# Shaping a nanobody against an RpiR-type helix-turn-helix domain

The surface this nanobody covers is made of helices and adjoining loops, where exposed hydrophobic side chains lie among several arginines. It belongs to an HTH rpiR-type domain-containing protein from Hyphomicrobiales, and the sequence used may be just one domain of that protein.

Target sequence: MKASEATRRPCDVTELRGMVASRTLRLPKQLEQVARKALARPDLVAFGSARSVATACSVSPTTVTRLATVLGFESFRDLKAFFQQHLRSVRHS

Starting nanobody: QVQLQESGGGLVQAGGSLRLSCAASGTIDSDSVGGWYRQAPGKEREFVATINGGGGTLYADSVKGRFTISRDNAKNTVYLQMNSLKPEDTAVYYCAVLQYDPLDPLGYYPYWGQGTQVTVSS

Co-folded model of the target and the binder:
Amino acid sequence: MKASEATRRPCDVTELRGMVASRTLRLPKQLEQVARKALARPDLVAFGSARSVATACSVSPTTVTRLATVLGFESFRDLKAFFQQHLRSVRHS
Amino acid sequence: QVQLQESGGGLVQAGGSLRLSCAASGTIDSDSVGGWYRQAPGKEREFVATINGGGGTLYADSVKGRFTISRDNAKNTVYLQMNSLKPEDTAVYYCAVLQYDPLDPLGYYPYWGQGTQVTVSS
Repeated sequence: MKASEATRRPCDVTELRGMVASRTLRLPKQLEQVARKALARPDLVAFGSARSVATACSVSPTTVTRLATVLGFESFRDLKAFFQQHLRSVRHS
Repeated sequence: QVQLQESGGGLVQAGGSLRLSCAASGTIDSDSVGGWYRQAPGKEREFVATINGGGGTLYADSVKGRFTISRDNAKNTVYLQMNSLKPEDTAVYYCAVLQYDPLDPLGYYPYWGQGTQVTVSS
């Protein structure tokens, strides 16, 4: 685990998407699979569990909880709340 | 493109019930997220409820236990059942459908209705 990754979480989904797209955030292959799926389908995380997200990504539930930790969240519950806030804050454009 | 039309708003006494409907002009993808948001005069639009294609729901704390969101994919319609209404629920209610769009930078493209007025008298 990289020390810089453990000390900072993205402030919103837009920032996380940018971090993954620019490759600023280096993730092991399975964690990247989960991150990419979550960014493509925020609702799967917002309405899911570690188990259901793992099934959708063909990884273990431990891999899903590890992603939360690597991104600077205390738990999957905190990562889930992060994606729920994204859905709550949809703006009229 | 999806066009949304809300209906079911109106004037109701406190403690009463209303059912809002949001009919879509096109097919709502099974992967889309339906939602209801509301805006009282002079206030910011606030989240009320969302429902995804798998039936998962999310509610604002202020409406939990009183409001129920649902969807009928055969009718391309999202509903909001509003029970035990309070004067604080008075607002214009907007339907939203967040259509999955992998080309959109946000992952979802939001379609909005024009809004329906709900007024709860004491």

Nothing here is measured in the laboratory: all structures and effects on binding are a model's predictions. Residues are numbered sequentially along each chain, not by an antibody scheme.

At the start, the binder's CDR1 meets target R41 and D43, and CDR2 covers target F47, Q84 and R88. CDR3 reaches target R17, A40 to D43, and V90, while the framework lies along the target's stretch from L87 to H92. Each design makes one or more replacements in the parent, the best binder so far.

## CDR1, CDR2 and the target's arginines

Design 1 makes the replacement L58T in CDR2, where the leucine rests against target F47, Q84 and R88. Predicted affinity falls sharply, and the model cannot place the binder reliably. Threonine, shorter and more polar, probably cannot cover the aromatic ring and neighbouring side-chain carbons as leucine does.

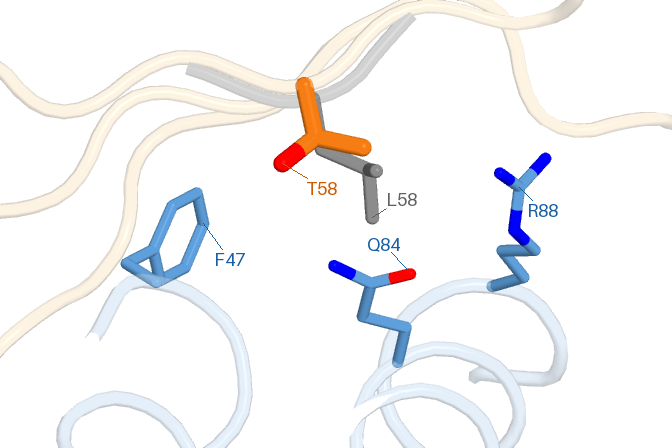
L58T laid onto the parent's pose, with the old side chain gray, the new one orange, and target F47, Q84 and R88 blue. Only one of the repeated predictions is pictured each time, with dashes for its possible hydrogen bonds; the text goes by what most predictions agree on, which may be fewer bonds.

Design 2 tries D31T in CDR1. The aspartate lies against target R41 and forms a salt bridge with it. Predicted affinity rises, and this design becomes the parent. Threonine keeps the packing but gives up the charge pair, so the contacts do not explain the gain, though they suggest that the salt bridge is dispensable.

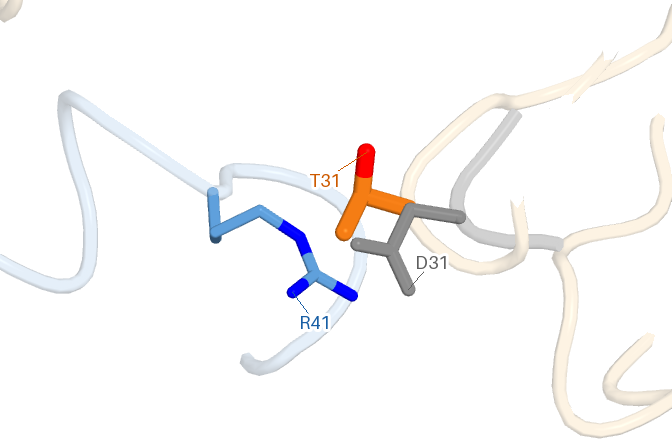
D31T beside target R41.

Design 3 combines T31N, L58N and, in CDR3, Y100L. In the parent, T31 touches target R41, L58 meets target F47 and Q84, and Y100 leans on target A40. There is a large fall in predicted affinity, with no dependable arrangement of the complex. A polar residue at binder position 58 recalls design 1, but any of the three replacements could contribute.

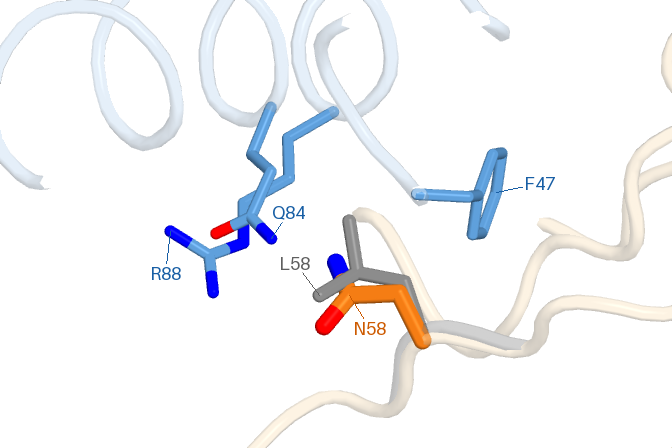
L58N overlaid on the parent's pose, near target F47, Q84 and R88.

## CDR3 and the surface around target R17 and A40

Design 4 introduces L106I in CDR3, whose leucine lies against target R17 and makes a backbone hydrogen bond to it. Predicted affinity falls steeply. The isoleucine makes both kinds of contact with target H86 instead. Moving a side-chain branch closer to the backbone restricts its conformations, which may be why this loop settles elsewhere.

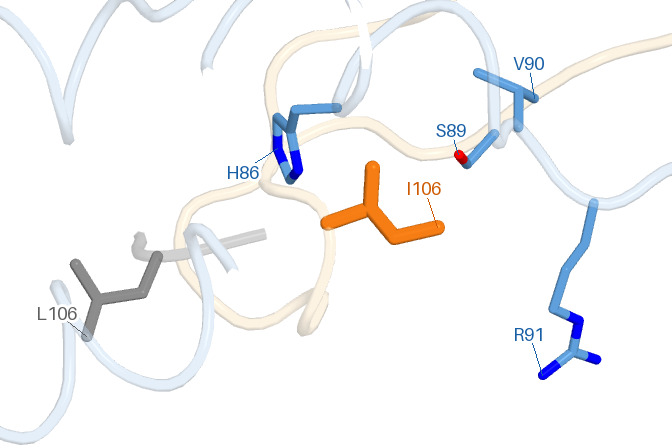
L106I with the parent laid onto the new pose, near target H86, S89, V90 and R91.

Design 5 carries L58D, Y100K and L106S. The outgoing residues contact target F47 and Q84, target A40, and target R17, respectively. Predicted affinity falls far below the parent's, and no convincing complex emerges. Removing three largely nonpolar side chains plausibly costs too much packing, although their effects cannot be separated.

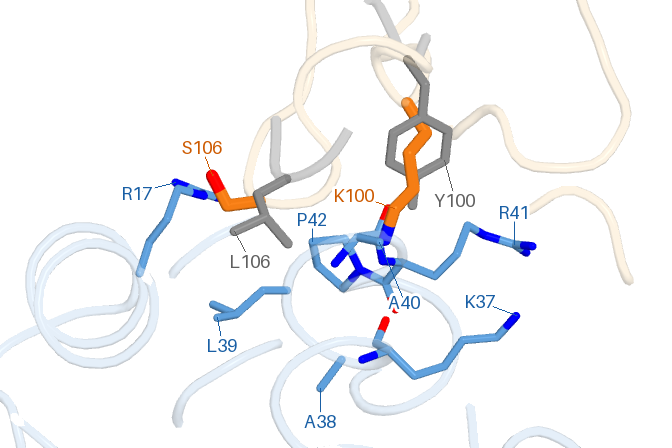
L106S and Y100K on the parent's pose, with target R17 and K37 to P42.

Design 6 brings together Y100R, L106I and Y108S, all in CDR3. Beforehand, Y100 touches target A40, L106 engages target R17, and Y108 rests on target P42. Predicted affinity rises sharply, and all three replacements join T31 in the new parent.

Binder I106 now nestles among target R17, V20, A21, R36 and L39, where aliphatic side chains and arginine stems offer a hydrophobic seat. Binder D104 gains a salt bridge to target R17, R100 and S108 only graze the target, and binder L98 loses contact with target V90. Since L106I alone is unfavourable, its effect depends on its companions. Perhaps removing one or both tyrosines lets the loop reach this seat, but the credit belongs to the combination.

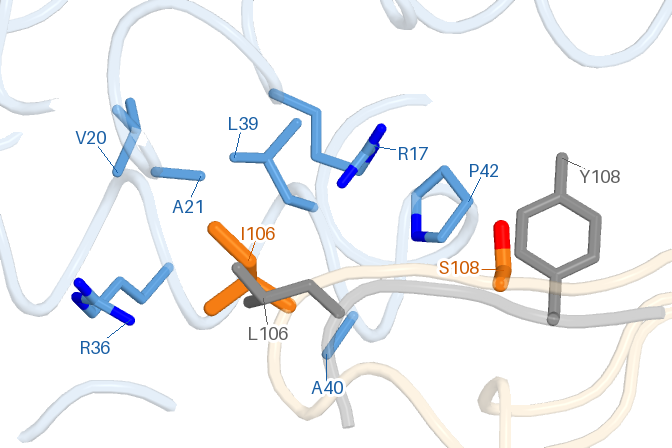
L106I and Y108S among target R17, V20, A21, R36, L39, A40 and P42.

## The surface around target D43 and F47

Design 7 makes V33H in CDR1, with T50F and G56L in CDR2. V33 sits against target D43, T50 brushes target F47 and L87, and G56 only just reaches target F47. Predicted affinity falls by a wide margin. H33 adds a hydrogen bond to target D43, F50 and L56 pack where their predecessors hardly reach, and binder L98 regains target V90, but binder I106 loses target V20. The added bulk may shift the binder enough to loosen CDR3.

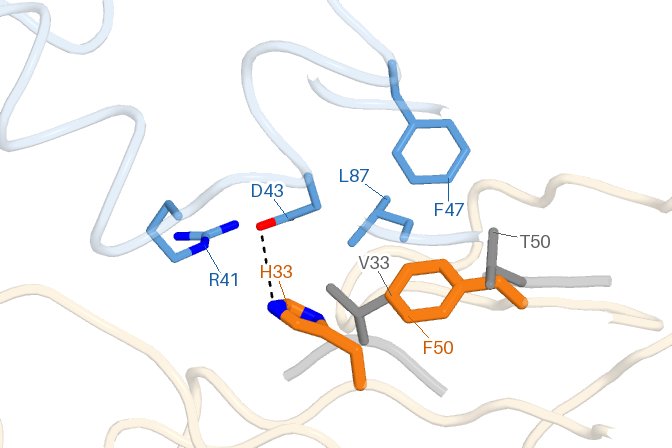
V33H and T50F with target R41, D43, F47 and L87.

Design 8 tests N52R in CDR2. The asparagine hydrogen-bonds to target D43 and fits against both it and target F47. The result is a steep fall in predicted affinity, and the binder's position becomes uncertain. Although arginine complements aspartate in charge, it is probably too long for a space that asparagine already fills.

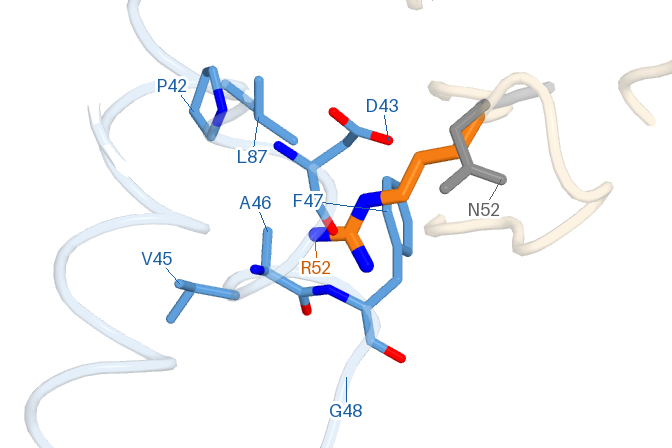
N52R superimposed on the parent's pose, with target residues including D43, F47 and L87.

## Around target V90, R41 and F47

Design 9 applies P110L to the CDR3 proline that rests on target V90. Predicted affinity falls greatly. Leucine merely skims target R91 and S93, and binder D104 loses its salt bridge to target R17, while I106 gains a backbone hydrogen bond there. Such distant changes suggest that proline shapes the loop as well as supplying a contact.

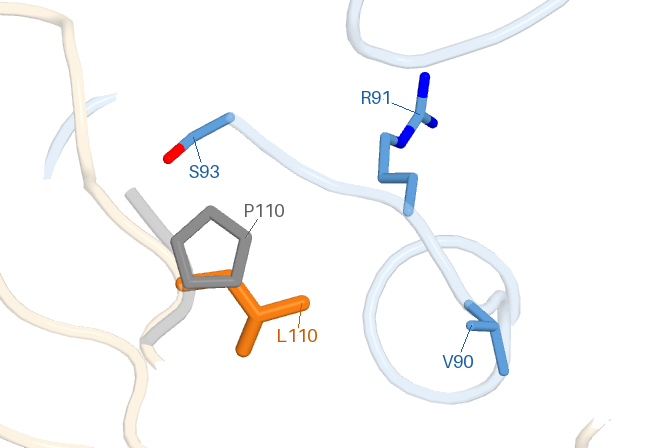
P110L near target V90, R91 and S93.

Design 10 combines T31D, G56Q and I106P. In this parent, T31 has packing and a backbone hydrogen bond with target R41, G56 grazes target F47, and I106 fills its hydrophobic seat. Predicted affinity falls sharply. D31 restores the salt bridge to target R41 and Q56 lies against target F47, but P106 holds no lasting contact. The vacated seat is a likely cause, though it is not tested alone here.

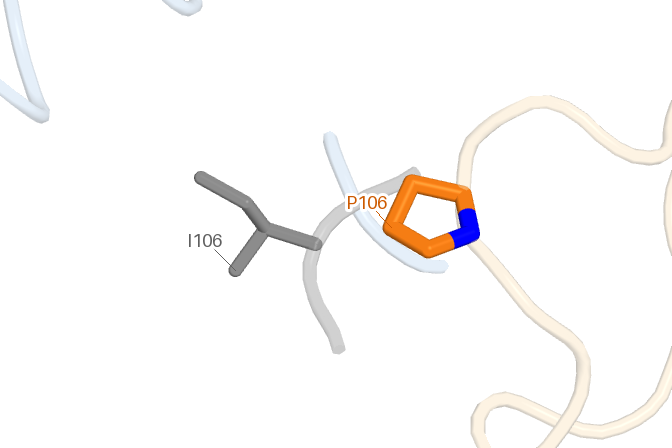
I106P with the parent laid onto the new pose, and no target residue near enough to draw.

Design 11 changes only that glycine at the edge of target F47, as G56I. A large fall in predicted affinity follows, even though isoleucine now packs against the ring. The contacts leave this unexplained; the CDR2 turn may need a backbone shape that large side chains disfavour.

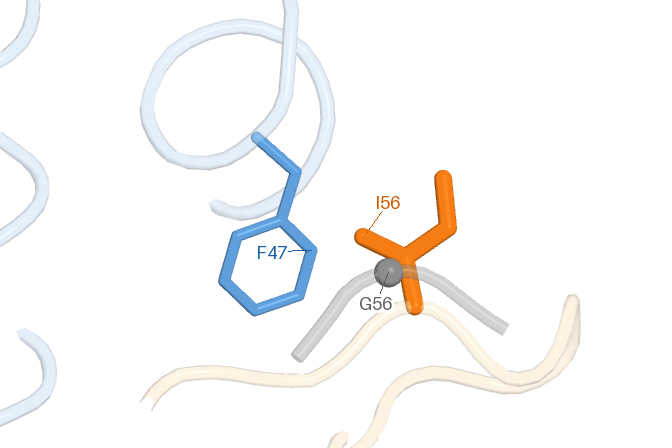
G56I next to target F47.

Design 12 makes T31I, L58K and G107D. T31 engages target R41, L58 covers target F47, Q84 and R88, and G107 in CDR3 lightly touches target R17, L39 and A40. Predicted affinity falls heavily, leaving no trustworthy pose. Lysine may be repelled by target R88, and aspartate may crowd CDR3, but neither effect is isolated.

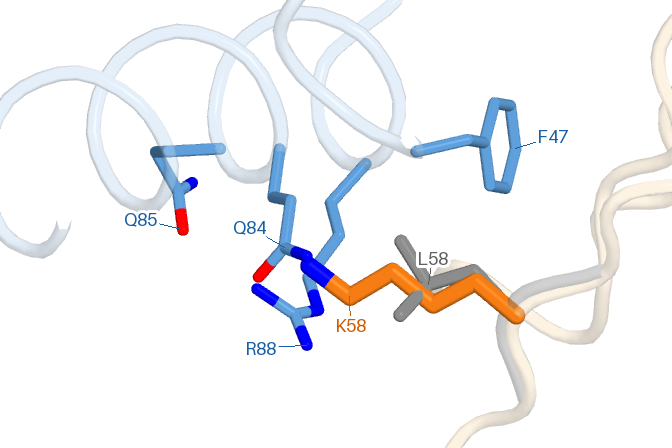
L58K on the parent's pose, with target F47, Q84, Q85 and R88.

Design 13 introduces T50R, where the threonine makes only faint contact with target F47 and L87. Predicted affinity falls a long way, and the model settles on no clear complex. A long, charged side chain probably finds neither room nor a partner beside these hydrophobic residues. Limited room would also fit design 7, which has phenylalanine here.

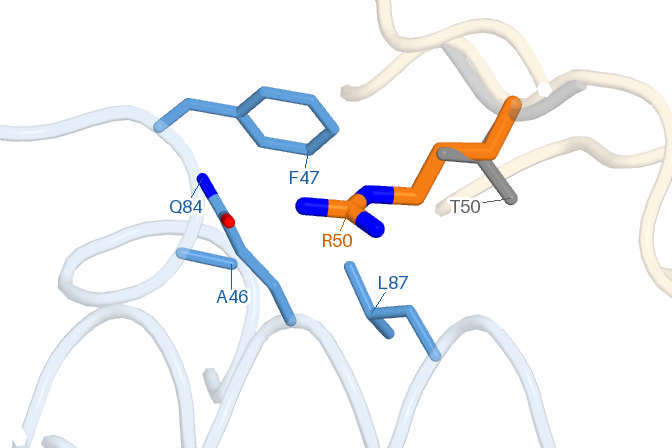
T50R overlaid on the parent's pose, facing target A46, F47, Q84 and L87.

Design 14 joins T31F, L58Y and S108A. T31 lies on target R41, L58 on target F47, Q84 and R88, and S108 skims target L39, A40, P42 and H86. The fall in predicted affinity is large, and the binder cannot be placed with confidence. The two aromatic rings may be too bulky, though losing the serine hydroxyl could also matter.

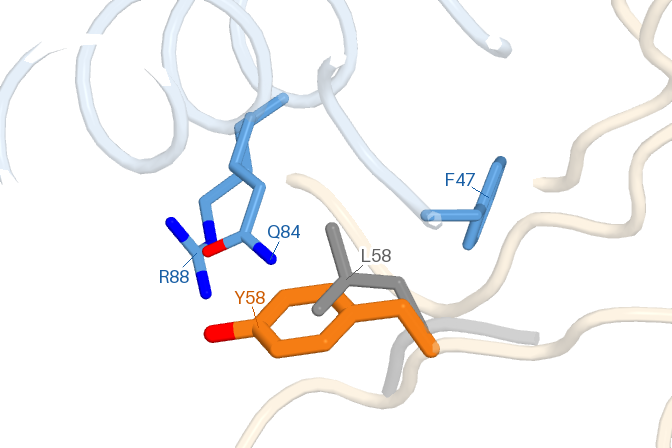
L58Y laid onto the parent's pose beside target F47, Q84 and R88.

## The CDR3 tip and target R17

Design 15 puts I106R into the seat formed by target R17, V20, A21, R36 and L39. Predicted affinity falls. The arginine makes only glancing contacts with target V13, T14, R17, H86 and R91; binder D104 loses its salt bridge, and L98 regains target V90. A hydrophobic site flanked by arginines is presumably a poor home for another positive charge.

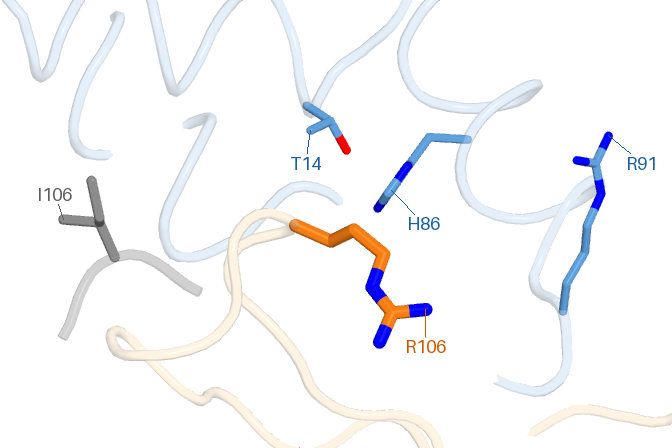
I106R with the parent laid onto the new pose, near target T14, H86 and R91.

Design 16 carries T57A, I106S and P110D. T57 in CDR2 brushes target F47, I106 occupies its seat, and P110 meets target V90. Predicted affinity falls steeply, with no reliable structure to inspect. Making two hydrophobic CDR3 contacts polar is a plausible cause, consistent with designs 9 and 15.

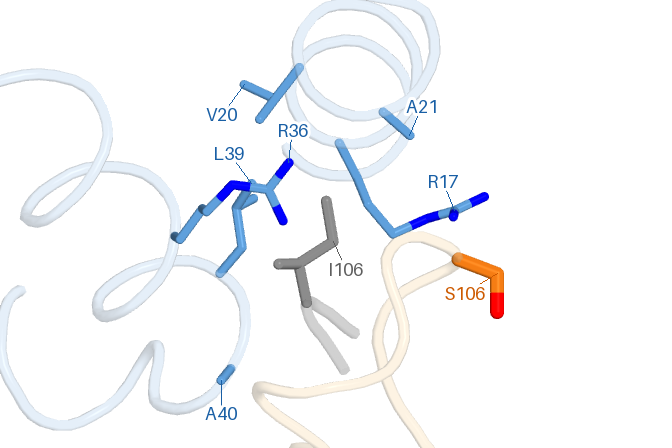
I106S on the parent's pose, among target R17, V20, A21, R36, L39 and A40.

Design 17 makes G56S, D104S and P105E. G56 and P105 lightly touch target F47 and A40, respectively, while D104 forms the salt bridge to target R17. Predicted affinity is about unchanged, and the parent stays. S56 lies against target F47, S104 has no persistent contact, and E105 just reaches target R36. These side chains appear to be tolerated, although opposing effects could cancel.

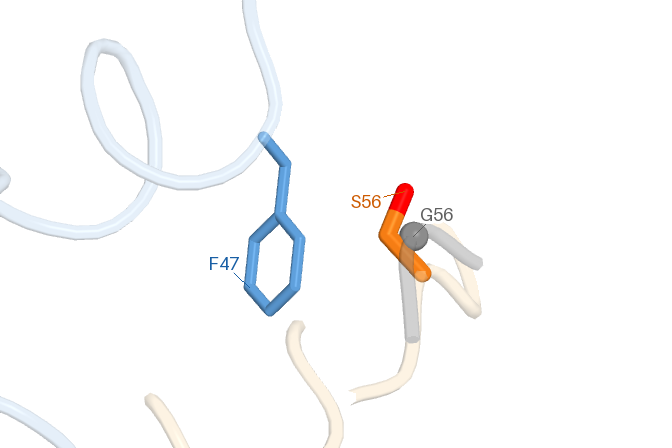
G56S beside target F47.

Design 18 replaces that partner of target R17 on its own, as D104Y. Predicted affinity holds roughly steady, so the parent is kept. Tyrosine finds no stable contact, while binder S108 gains a hydrogen bond between its backbone and that of target L39. Either the salt bridge contributes little, or the new bond offsets its loss.

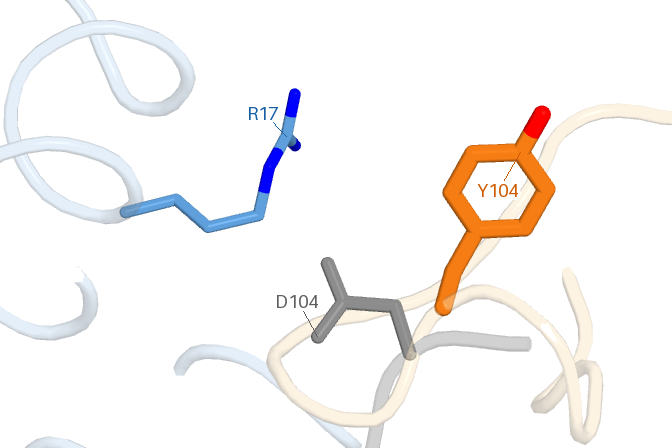
D104Y with target R17.

## The interface as a whole

The best design overall is design 6, which carries D31T, Y100R, L106I and Y108S. Its predicted affinity is far above that of the starting nanobody, and its interface is modelled with moderate confidence.

Final nanobody: QVQLQESGGGLVQAGGSLRLSCAASGTIDSTSVGGWYRQAPGKEREFVATINGGGGTLYADSVKGRFTISRDNAKNTVYLQMNSLKPEDTAVYYCAVLQRDPLDPIGSYPYWGQGTQVTVSS

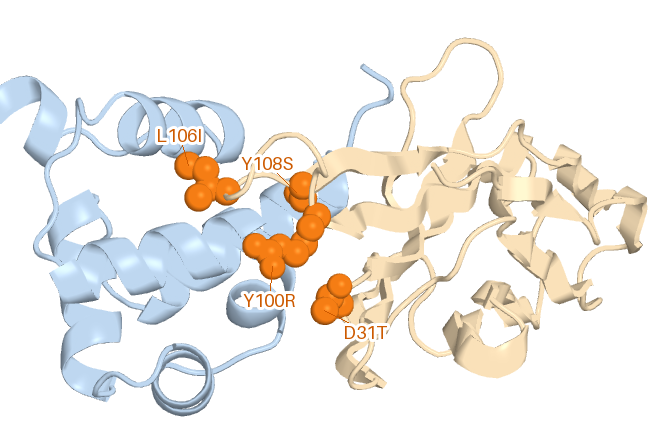
The whole final complex, with the target pale blue, the binder pale orange, and side chains that differ from the start as orange spheres.

The predictions favor a binder with compact hydrophobic side chains at three sites: I106 among target R17, V20, A21, R36 and L39; L58 across target F47, Q84 and R88; and P110 on target V90. Isoleucine at 106 is favored only in the company of R100 and S108, whose separate roles are unresolved. The binder's framework residues Y37, R45, F47 and W112 hold the target's stretch from L87 to H92, but are never varied.

At the polar contacts, the predictions favor modest side chains: threonine over aspartate at binder position 31, beside target R41, and asparagine at 52, beside target D43. Salt bridges appear optional, and binder position 104 is tolerant. Position 56 seems best kept small, as glycine or perhaps serine.

The predictions disfavor arginine at binder positions 50, 52 and 106, added bulk around target F47, and giving up the binder's L58 or P110. Against this surface, they favor side chains that fit the available space and preserve loop shape over those that simply add contacts.